# Side-chain substitutions in a minibinder against a BON domain-containing protein

The site on this BON domain-containing protein from Stella poses a problem of mixed chemistry. Aromatic and aliphatic surfaces lie among arginines, lysine and exposed backbone, so a binder must cover the nonpolar patches without leaving the polar groups short of partners. Substitutions were made in an 83-residue minibinder, and each mutant was compared with the best design so far, the parent sequence. All structures and binding outcomes described here were computed, and none was measured.

Target sequence: MRARDVMTTTVHTVAPETSIAGIARLLVDRRIGAAPVVDAGGQLVGIVSESDLMRRPEIGTERERSWLMRFVSDPEALAAEYVKNEGPTAAAVMTRKVVTVGKDAPLDQVAGLMEDNRIKRVVVVDEGRVCGIVSRANFVQAIATHGTPAKVEPDPGEAGDSLLREHLLDRIRQQPWSQSPTFNVLVSGGVAHLWGAVRNDAERKAMVVAAQTMPGIRSVEDHLAVIHWNFGV

Starting binder: MKIRVFKRDGDLWVRAGDEEVNLAGFLSLIDRFFRKYGLAEDVPDLDIDDPSDLVVVINFHPKLKEAVDKASETGEPVEFELN

Predicted complex (target, then binder):
Amino acid sequence: MRARDVMTTTVHTVAPETSIAGIARLLVDRRIGAAPVVDAGGQLVGIVSESDLMRRPEIGTERERSWLMRFVSDPEALAAEYVKNEGPTAAAVMTRKVVTVGKDAPLDQVAGLMEDNRIKRVVVVDEGRVCGIVSRANFVQAIATHGTPAKVEPDPGEAGDSLLREHLLDRIRQQPWSQSPTFNVLVSGGVAHLWGAVRNDAERKAMVVAAQTMPGIRSVEDHLAVIHWNFGV
Amino acid sequence: MKIRVFKRDGDLWVRAGDEEVNLAGFLSLIDRFFRKYGLAEDVPDLDIDDPSDLVVVINFHPKLKEAVDKASETGEPVEFELN
């Protein structure tokens, strides 16, 4: 099993110049925990997470709960006030040493990189461009799909499952109702395992139907959660 | 201890005792709340740093998963006991 078989493929990026308020707004609006930082030339130069925002002097104390809640409550008003007082950007707070892998990297190599570098995420690149993110959640999804925590060896039919996954992701991503930034699919033995947060029960049902009706899918395991998030106003 | 899952202003919330967290809020606040009240014990090595982590933690807690799904579908509060 490779990085491309389990990675989250919807990746939202920020520029090095993006303000802290702009990053906080993106993370909340898109319901994502981190954003790769990509410069004007398309080069990956860093990654910014909620944890990076929490390390700020204003955030890293007991008072940080109140400060973060103000960012969530009225992001435009708080962003303007923050920029006036502080003015820091992604470049100022980002993690610069970004560990990457290619899309065909074996998962045991990815797990080793995460452990060796003490990181929670590995950015997946293809021909120098970001194409996915692998996190610990993706490993747990893989274990839940295959039922064997330590098994990473190819099974008979794994090549067909990888193709079904790619087709199903494309099918769902092309739908106008599909807006979950956390949506992920793993396929094992023709069984589609659906993961992600969706806005409502209608989106959940639509994702299940799209998987059920795809040729080659034998059944669907629904691991979706209905957590209403505004994915932008 | 009773855990309550409920909707407020379109968002899903979780309450434990006199504390509550918005599941649409910052993940770091959700992570602290879930750790404090033992809601992530079935995946103890997984910090909630990404929305996908939250989905995984919820799915590995059957009572919480059922409460989240039911509160989302019906709009009515759902309570359960932690043992």
């Amino acid at each position: 099993m490779r990085a491309r078989d389990v990675m989250t493929t919807t990746v939202h990026t920020v520029a090095p110049e993006t303000s802290i308020a702009g990053i906080a707004r993106l993370l909340v609006d898109r319901r994502i925990g981190a954003a790769p930082v990509v410069d004007a030339g398309g080069q990956l130069v860093g990654i910014v997470s909620e944890s990076d925002l929490m390390r700020r002097p204003e955030i890293g104390t007991e008072r940080e709960r109140s400060w973060l809640m103000r960012f969530v409550s009225d992001p435009e008003a708080l962003a303007a006030e923050y920029v006036k007082n502080e003015g820091p950007t992604a470049a100022a707070v980002m993690t610069r040493k970004v560990v990457t892998v290619g899309k065909d990297a074996p998962l045991d190599q990815v797990a080793g990189l995460m452990e060796d570098n003490r990181i929670k995420r590995v950015v997946v690149v293809d021909e120098g461009r970001v194409c996915g993110i692998v996190s610990r959640a993706n490993f747990v999804q893989a274990i839940a799909t295959h039922g064997t925590p330590a098994k990473v060896e190819p099974d008979p039919g794994e090549a067909g499952d990888s193709l079904l996954r790619e087709h199903l992701l494309d099918r769902i991503r092309q739908q106008p109702w599909s807006q979950s930034p956390t949506f992920n699919v793993l396929v094992s033995g023709g069984v589609a395992h659906l993961w992600g947060a969706v806005r409502n029960d209608a989106e959940r049902k639509a994702m299940v139907v799209a998987a059920q009706t795809m040729p080659g899918i034998r059944s669907v395991e629904d691991h979706l959660a209905v957590i209403h998030w505004n994915f932008g106003v | 201890m009773k855990i309550r899952v409920f909707k407020r202003d379109g968002d899903l919330w979780v309450r434990a005792g006199d504390e509550e967290v918005n599941l649409a809020g910052f993940l770091s606040l959700i992570d602290r709340f879930f750790r404090k009240y033992g809601l992530a014990e079935d995946v103890p090595d997984l910090d909630i740093d990404d929305p996908s982590d939250l989905v995984v933690v919820i799915n590995f807690h059957p009572k919480l998963k059922e409460a989240v799904d039911k509160a989302s579908e019906t709009g009515e509060p759902v309570e359960f006991e932690l043992n």

## Lysine 65 to glutamine

With lysine 65 changed to glutamine, the binder's predicted hold on the target was weaker. Lys65, in the binder's third helix, had hydrogen-bonded to the backbone of target Leu224, despite lying near the like charge of target Arg204. The mutant could not be placed reliably, but the result suggested that this bond outweighed the repulsion. The parent sequence was kept.

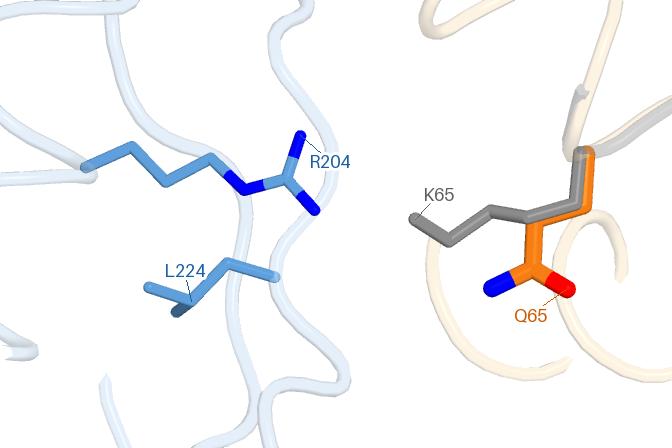
Lysine 65 to glutamine, laid onto the parent's pose near target Arg204 and Leu224, with the old side chain gray, the new one orange and target residues blue. These views use one predicted model apiece and draw its polar contacts as dashes; the text counts only contacts that most of the models share.

## Phenylalanine 26 to tryptophan

Changing phenylalanine 26 to tryptophan brought a possible gain in predicted affinity. In the loop before the first helix, Phe26 had rested on the target's Glu50, Leu68 and Phe71. The larger indole lay against Leu68 and Met69 instead, and binder Leu46 gained contact with target Ala137. This mutant became the parent sequence.

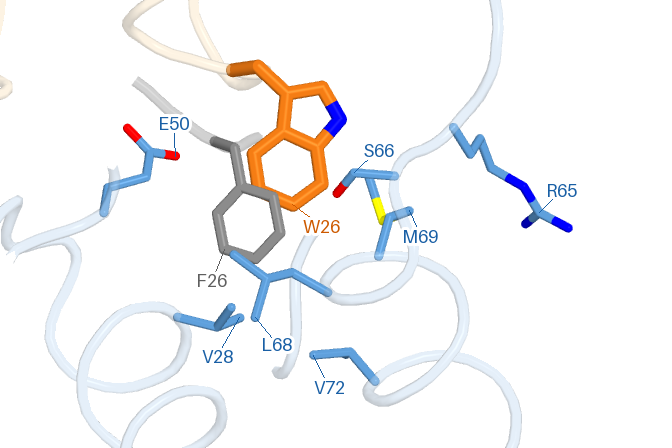
Phenylalanine 26 to tryptophan, with target Glu50, Leu68 and Met69.

## Glutamate 73 to aspartate

The modeled complex suggested that changing glutamate 73 to aspartate left binding about the same. Either acid placed a negative charge from the third helix near target Asp201. Binder Leu54 and Val55 lost contact with target Ile227 and Ala225, respectively, at no evident cost. The substitution was not retained.

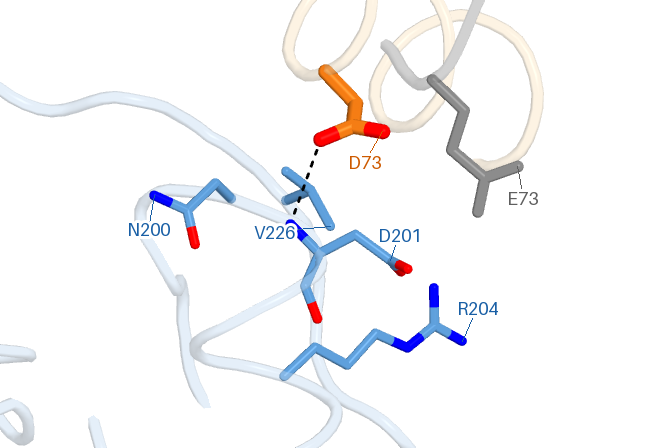
Glutamate 73 to aspartate, near target Asp201 and Arg204.

## Glutamate 19 to aspartate

Predicted binding of the glutamate 19 to aspartate mutant was judged equivalent to the parent's. Neither side chain, on the third strand, touched the target consistently, although binder Val55 again lost target Ala225. Glutamate was kept.

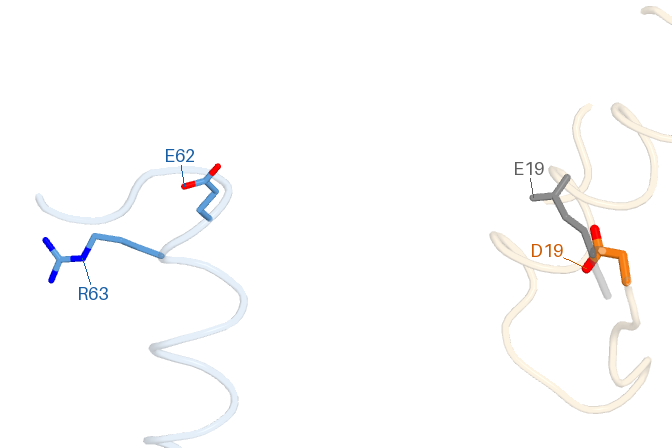
Glutamate 19 to aspartate, with target Glu62 and Arg63.

## Asparagine 59 to valine and serine 72 to leucine

When asparagine 59 became valine and serine 72 became leucine, the predicted hold weakened. Val59, in the second helix, still packed against the target's Trp195 and His223, and Leu72, in the third, against its Val226. Neither could reproduce the original hydrogen bonds to the backbone of His223 and Val226. New contacts from binder Leu54 to target Trp229 and binder Phe60 to target Trp195 apparently did not compensate. The loss could not be assigned to either substitution alone, and both were dropped.

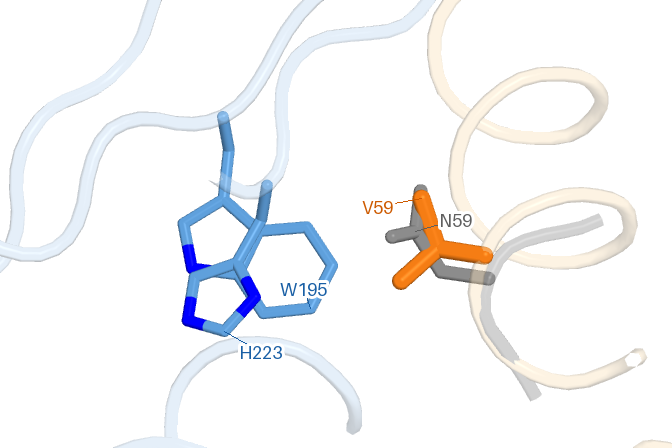
Asparagine 59 to valine, against target Trp195 and His223.

## Proline 51 to leucine

Changing proline 51 to leucine gave a possible increase in computed affinity. In the second helix, Pro51 had touched the target's Arg31, Thr182 and Trp229. Leucine kept these contacts, reached target Ala197 and formed a backbone-to-backbone hydrogen bond with Arg31, plausibly through the amide hydrogen that proline lacks. Binder Leu23 and Leu27 also engaged Arg31, and binder Asp50 met target Ile32. The substitution was carried forward.

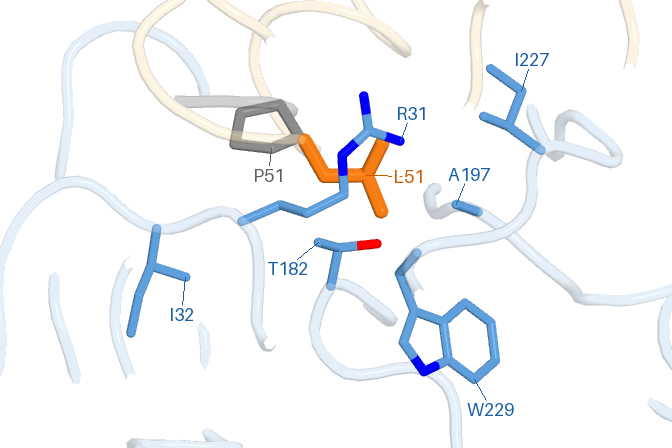
Proline 51 to leucine, among target Arg31, Thr182, Ala197 and Trp229.

## Tryptophan 26 to leucine

In the modeled complex, changing tryptophan 26 to leucine made little difference to binding. The indole, by then resting on the target's Val28 and Val72, gave way to a side chain with no lasting contact, and binder Asp45 lost its backbone hydrogen bond to target Arg136. The ring's packing therefore seemed dispensable, though Trp26 stayed in the parent sequence.

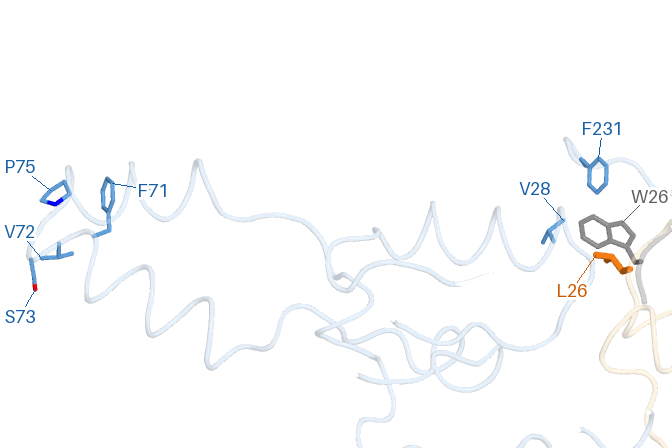
Tryptophan 26 to leucine, near target Val28 and Val72.

## Leucine 54 to phenylalanine

The leucine 54 to phenylalanine mutant was judged worse in predicted binding. Both residues packed from the second helix against target Ile227. Binder Ser52 lost target Thr182, while binder Ser72 regained its bond to the backbone of target Val226. The rigid ring may have fitted less well, and leucine was kept.

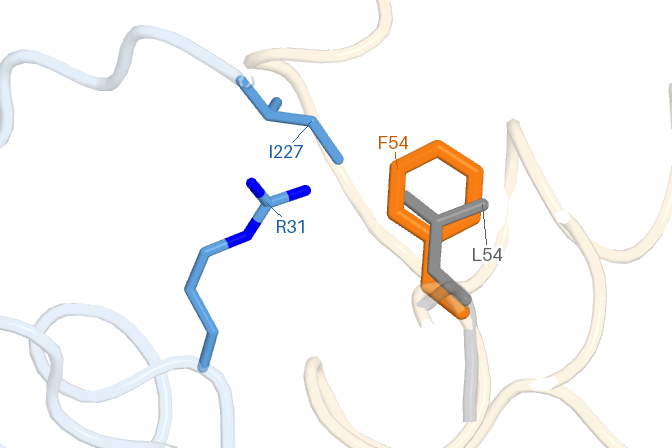
Leucine 54 to phenylalanine, beside target Arg31 and Ile227.

## Aspartate 42 to glutamine and valine 55 to isoleucine

With aspartate 42 changed to glutamine and valine 55 to isoleucine, the predicted hold was stronger. Loop residue 42 had no persistent partner in either form. In the second helix, Ile55 kept valine's contacts with the target's Gly196 and Ala197 but not Ala225. Binder Leu23 gained target Ile227, and binder Trp26 lost target Val72. Closer packing or the removal of a negative charge could have helped, but neither substitution was tested alone. Both entered the parent sequence.

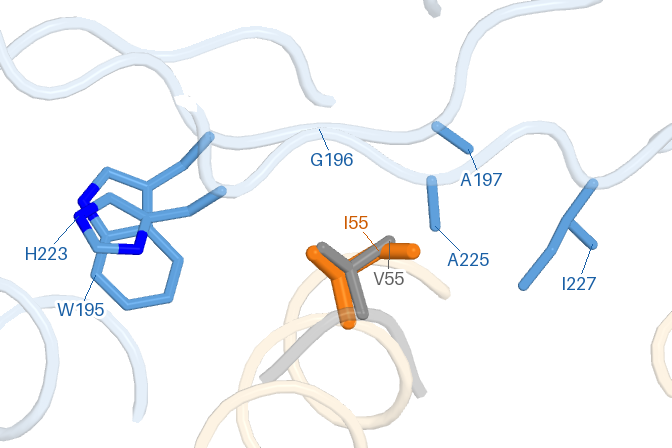
Valine 55 to isoleucine, with target Gly196, Ala197 and Ala225.

## Aspartate 49 to glutamate

Changing aspartate 49 to glutamate appeared neutral for predicted affinity. This loop residue kept its backbone hydrogen bond with target Gly33 and its salt bridge with target Lys120. The longer acid also packed against Lys120 and paired with target Arg121, and binder Trp26 regained target Val72. These additions brought no clear benefit, so aspartate remained.

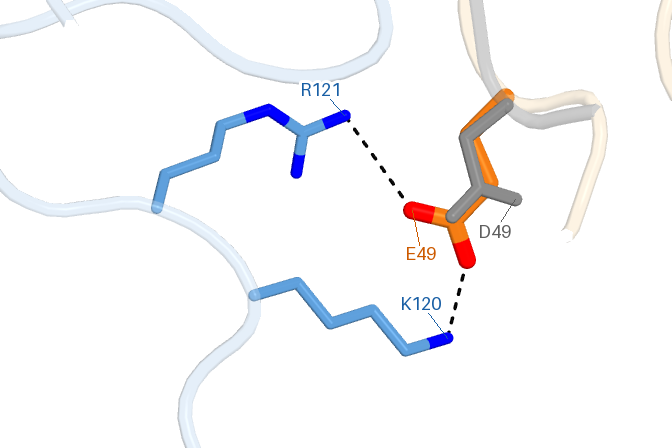
Aspartate 49 to glutamate, facing target Lys120 and Arg121.

## Histidine 61 to asparagine

Modeling indicated that changing histidine 61 to asparagine left binding essentially unaltered. Neither residue, in the loop after the second helix, made steady contact with the target. The parent sequence was retained.

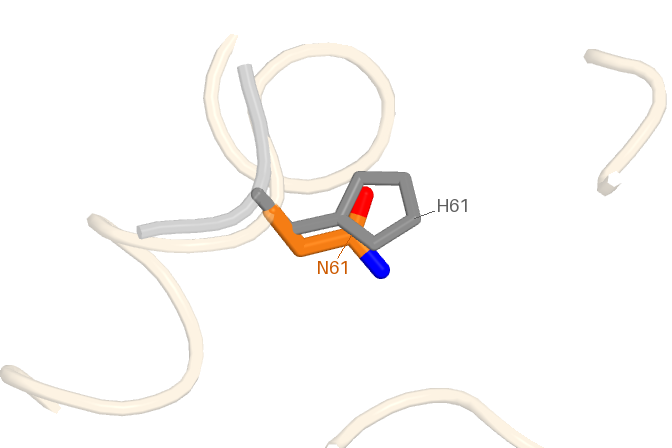
Histidine 61 to asparagine, with no target residue near enough to draw.

## Arginine 32 to glutamine

The arginine 32 to glutamine mutant was judged comparable to its parent in predicted binding. The substitution removed a salt bridge from the first helix to target Glu62 and put nothing in its place, suggesting that the ion pair contributed little. It was not adopted.

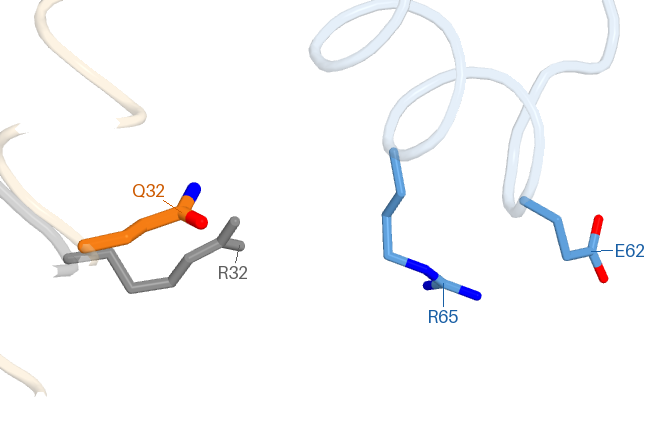
Arginine 32 to glutamine, near target Glu62 and Arg65.

## Leucine 54 to glycine

With leucine 54 changed to glycine, the predicted hold was far weaker, and no dependable pose emerged. Leu54 only grazed target Ile227 in this parent, so that contact hardly explained the loss. Glycine may have loosened the second helix or left a gap in the binder's own packing. Leucine was again kept.

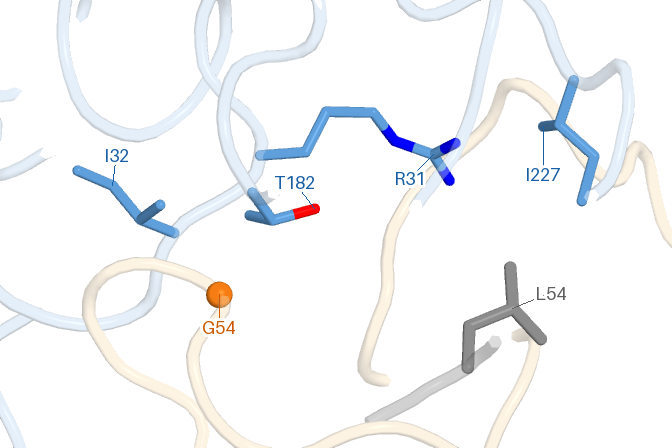
Leucine 54 to glycine, laid onto the parent's pose near target Arg31 and Ile227.

## Aspartate 50 to histidine

Changing aspartate 50 to histidine pointed to a large loss of predicted affinity. Just before the second helix, Asp50 had packed against target Ile32 and formed a salt bridge with target Arg121. Histidine touched both but offered no negative charge, probably the main cost, and binder Leu23 lost target Ile227. The substitution was rejected.

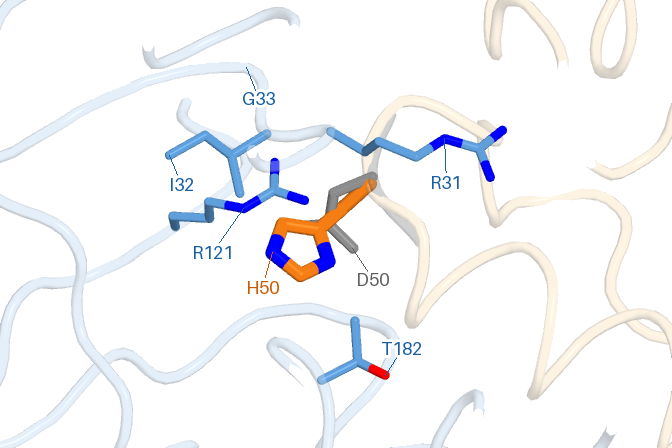
Aspartate 50 to histidine, with target Ile32 and Arg121.

## Tryptophan 26 to asparagine

The modeled complex suggested that changing tryptophan 26 to asparagine tightened binding. Trp26 had lain against the target's Val28, Arg65, Met69 and Phe231, whereas Asn26 had no regular partner. The contacts did not explain the gain, although the ring's shifting partners suggested that it had never found a defined pocket. The substitution was kept.

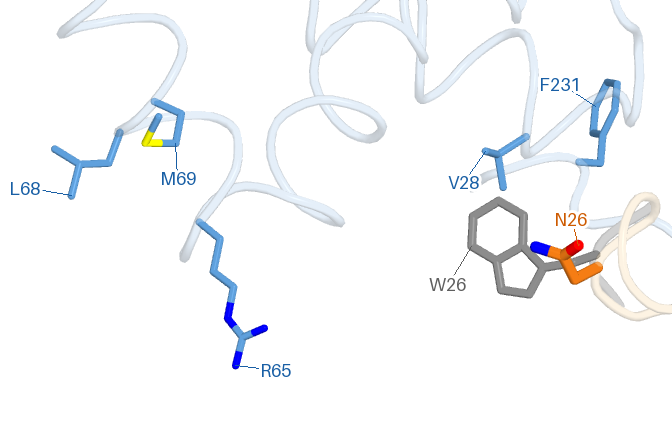
Tryptophan 26 to asparagine, near target Val28, Arg65, Met69 and Phe231.

## The resulting design and the preferences of the site

The best design carried Asn26, Gln42, Leu51 and Ile55. Its predicted binding was far better than that of the starting binder, and its interface was modeled with confidence.

Final binder: MKIRVFKRDGDLWVRAGDEEVNLAGNLSLIDRFFRKYGLAEQVPDLDIDDLSDLIVVINFHPKLKEAVDKASETGEPVEFELN

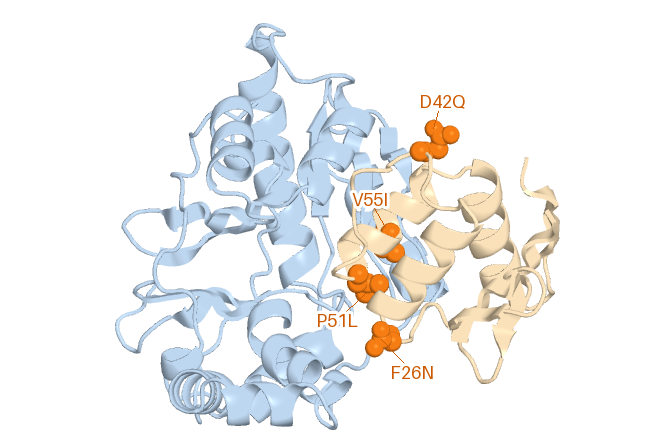
The final complex, with the target pale blue, the binder pale orange and the substituted side chains as orange spheres.

The predictions favored a largely nonpolar face on the binder's second helix. Leu51 met the target's Arg31, Thr182, Ala197 and Trp229, Leu54 its Ile227, and Ile55 its Gly196, Ala197 and Ile227. Binder Val56 and Phe60, never varied, covered the target helix around Val140.

Around this face, the predictions favored acids opposite basic residues, above all binder Asp50 against target Arg121. Binder Asp47 and Asp49 paired with target Lys120, with glutamate tolerated at 49, and binder Asp69 paired with target Arg204. Hydrogen bonds to the target's backbone also appeared worth preserving, from Lys65 and from at least one of Asn59 and Ser72. Position 26 did best with small, polar asparagine, while positions 19, 32, 61 and 73 accepted the substitutions tried.

The predictions argued against proline at 51, glycine or phenylalanine at 54, histidine at 50, glutamine at 65, and making both 59 and 72 nonpolar.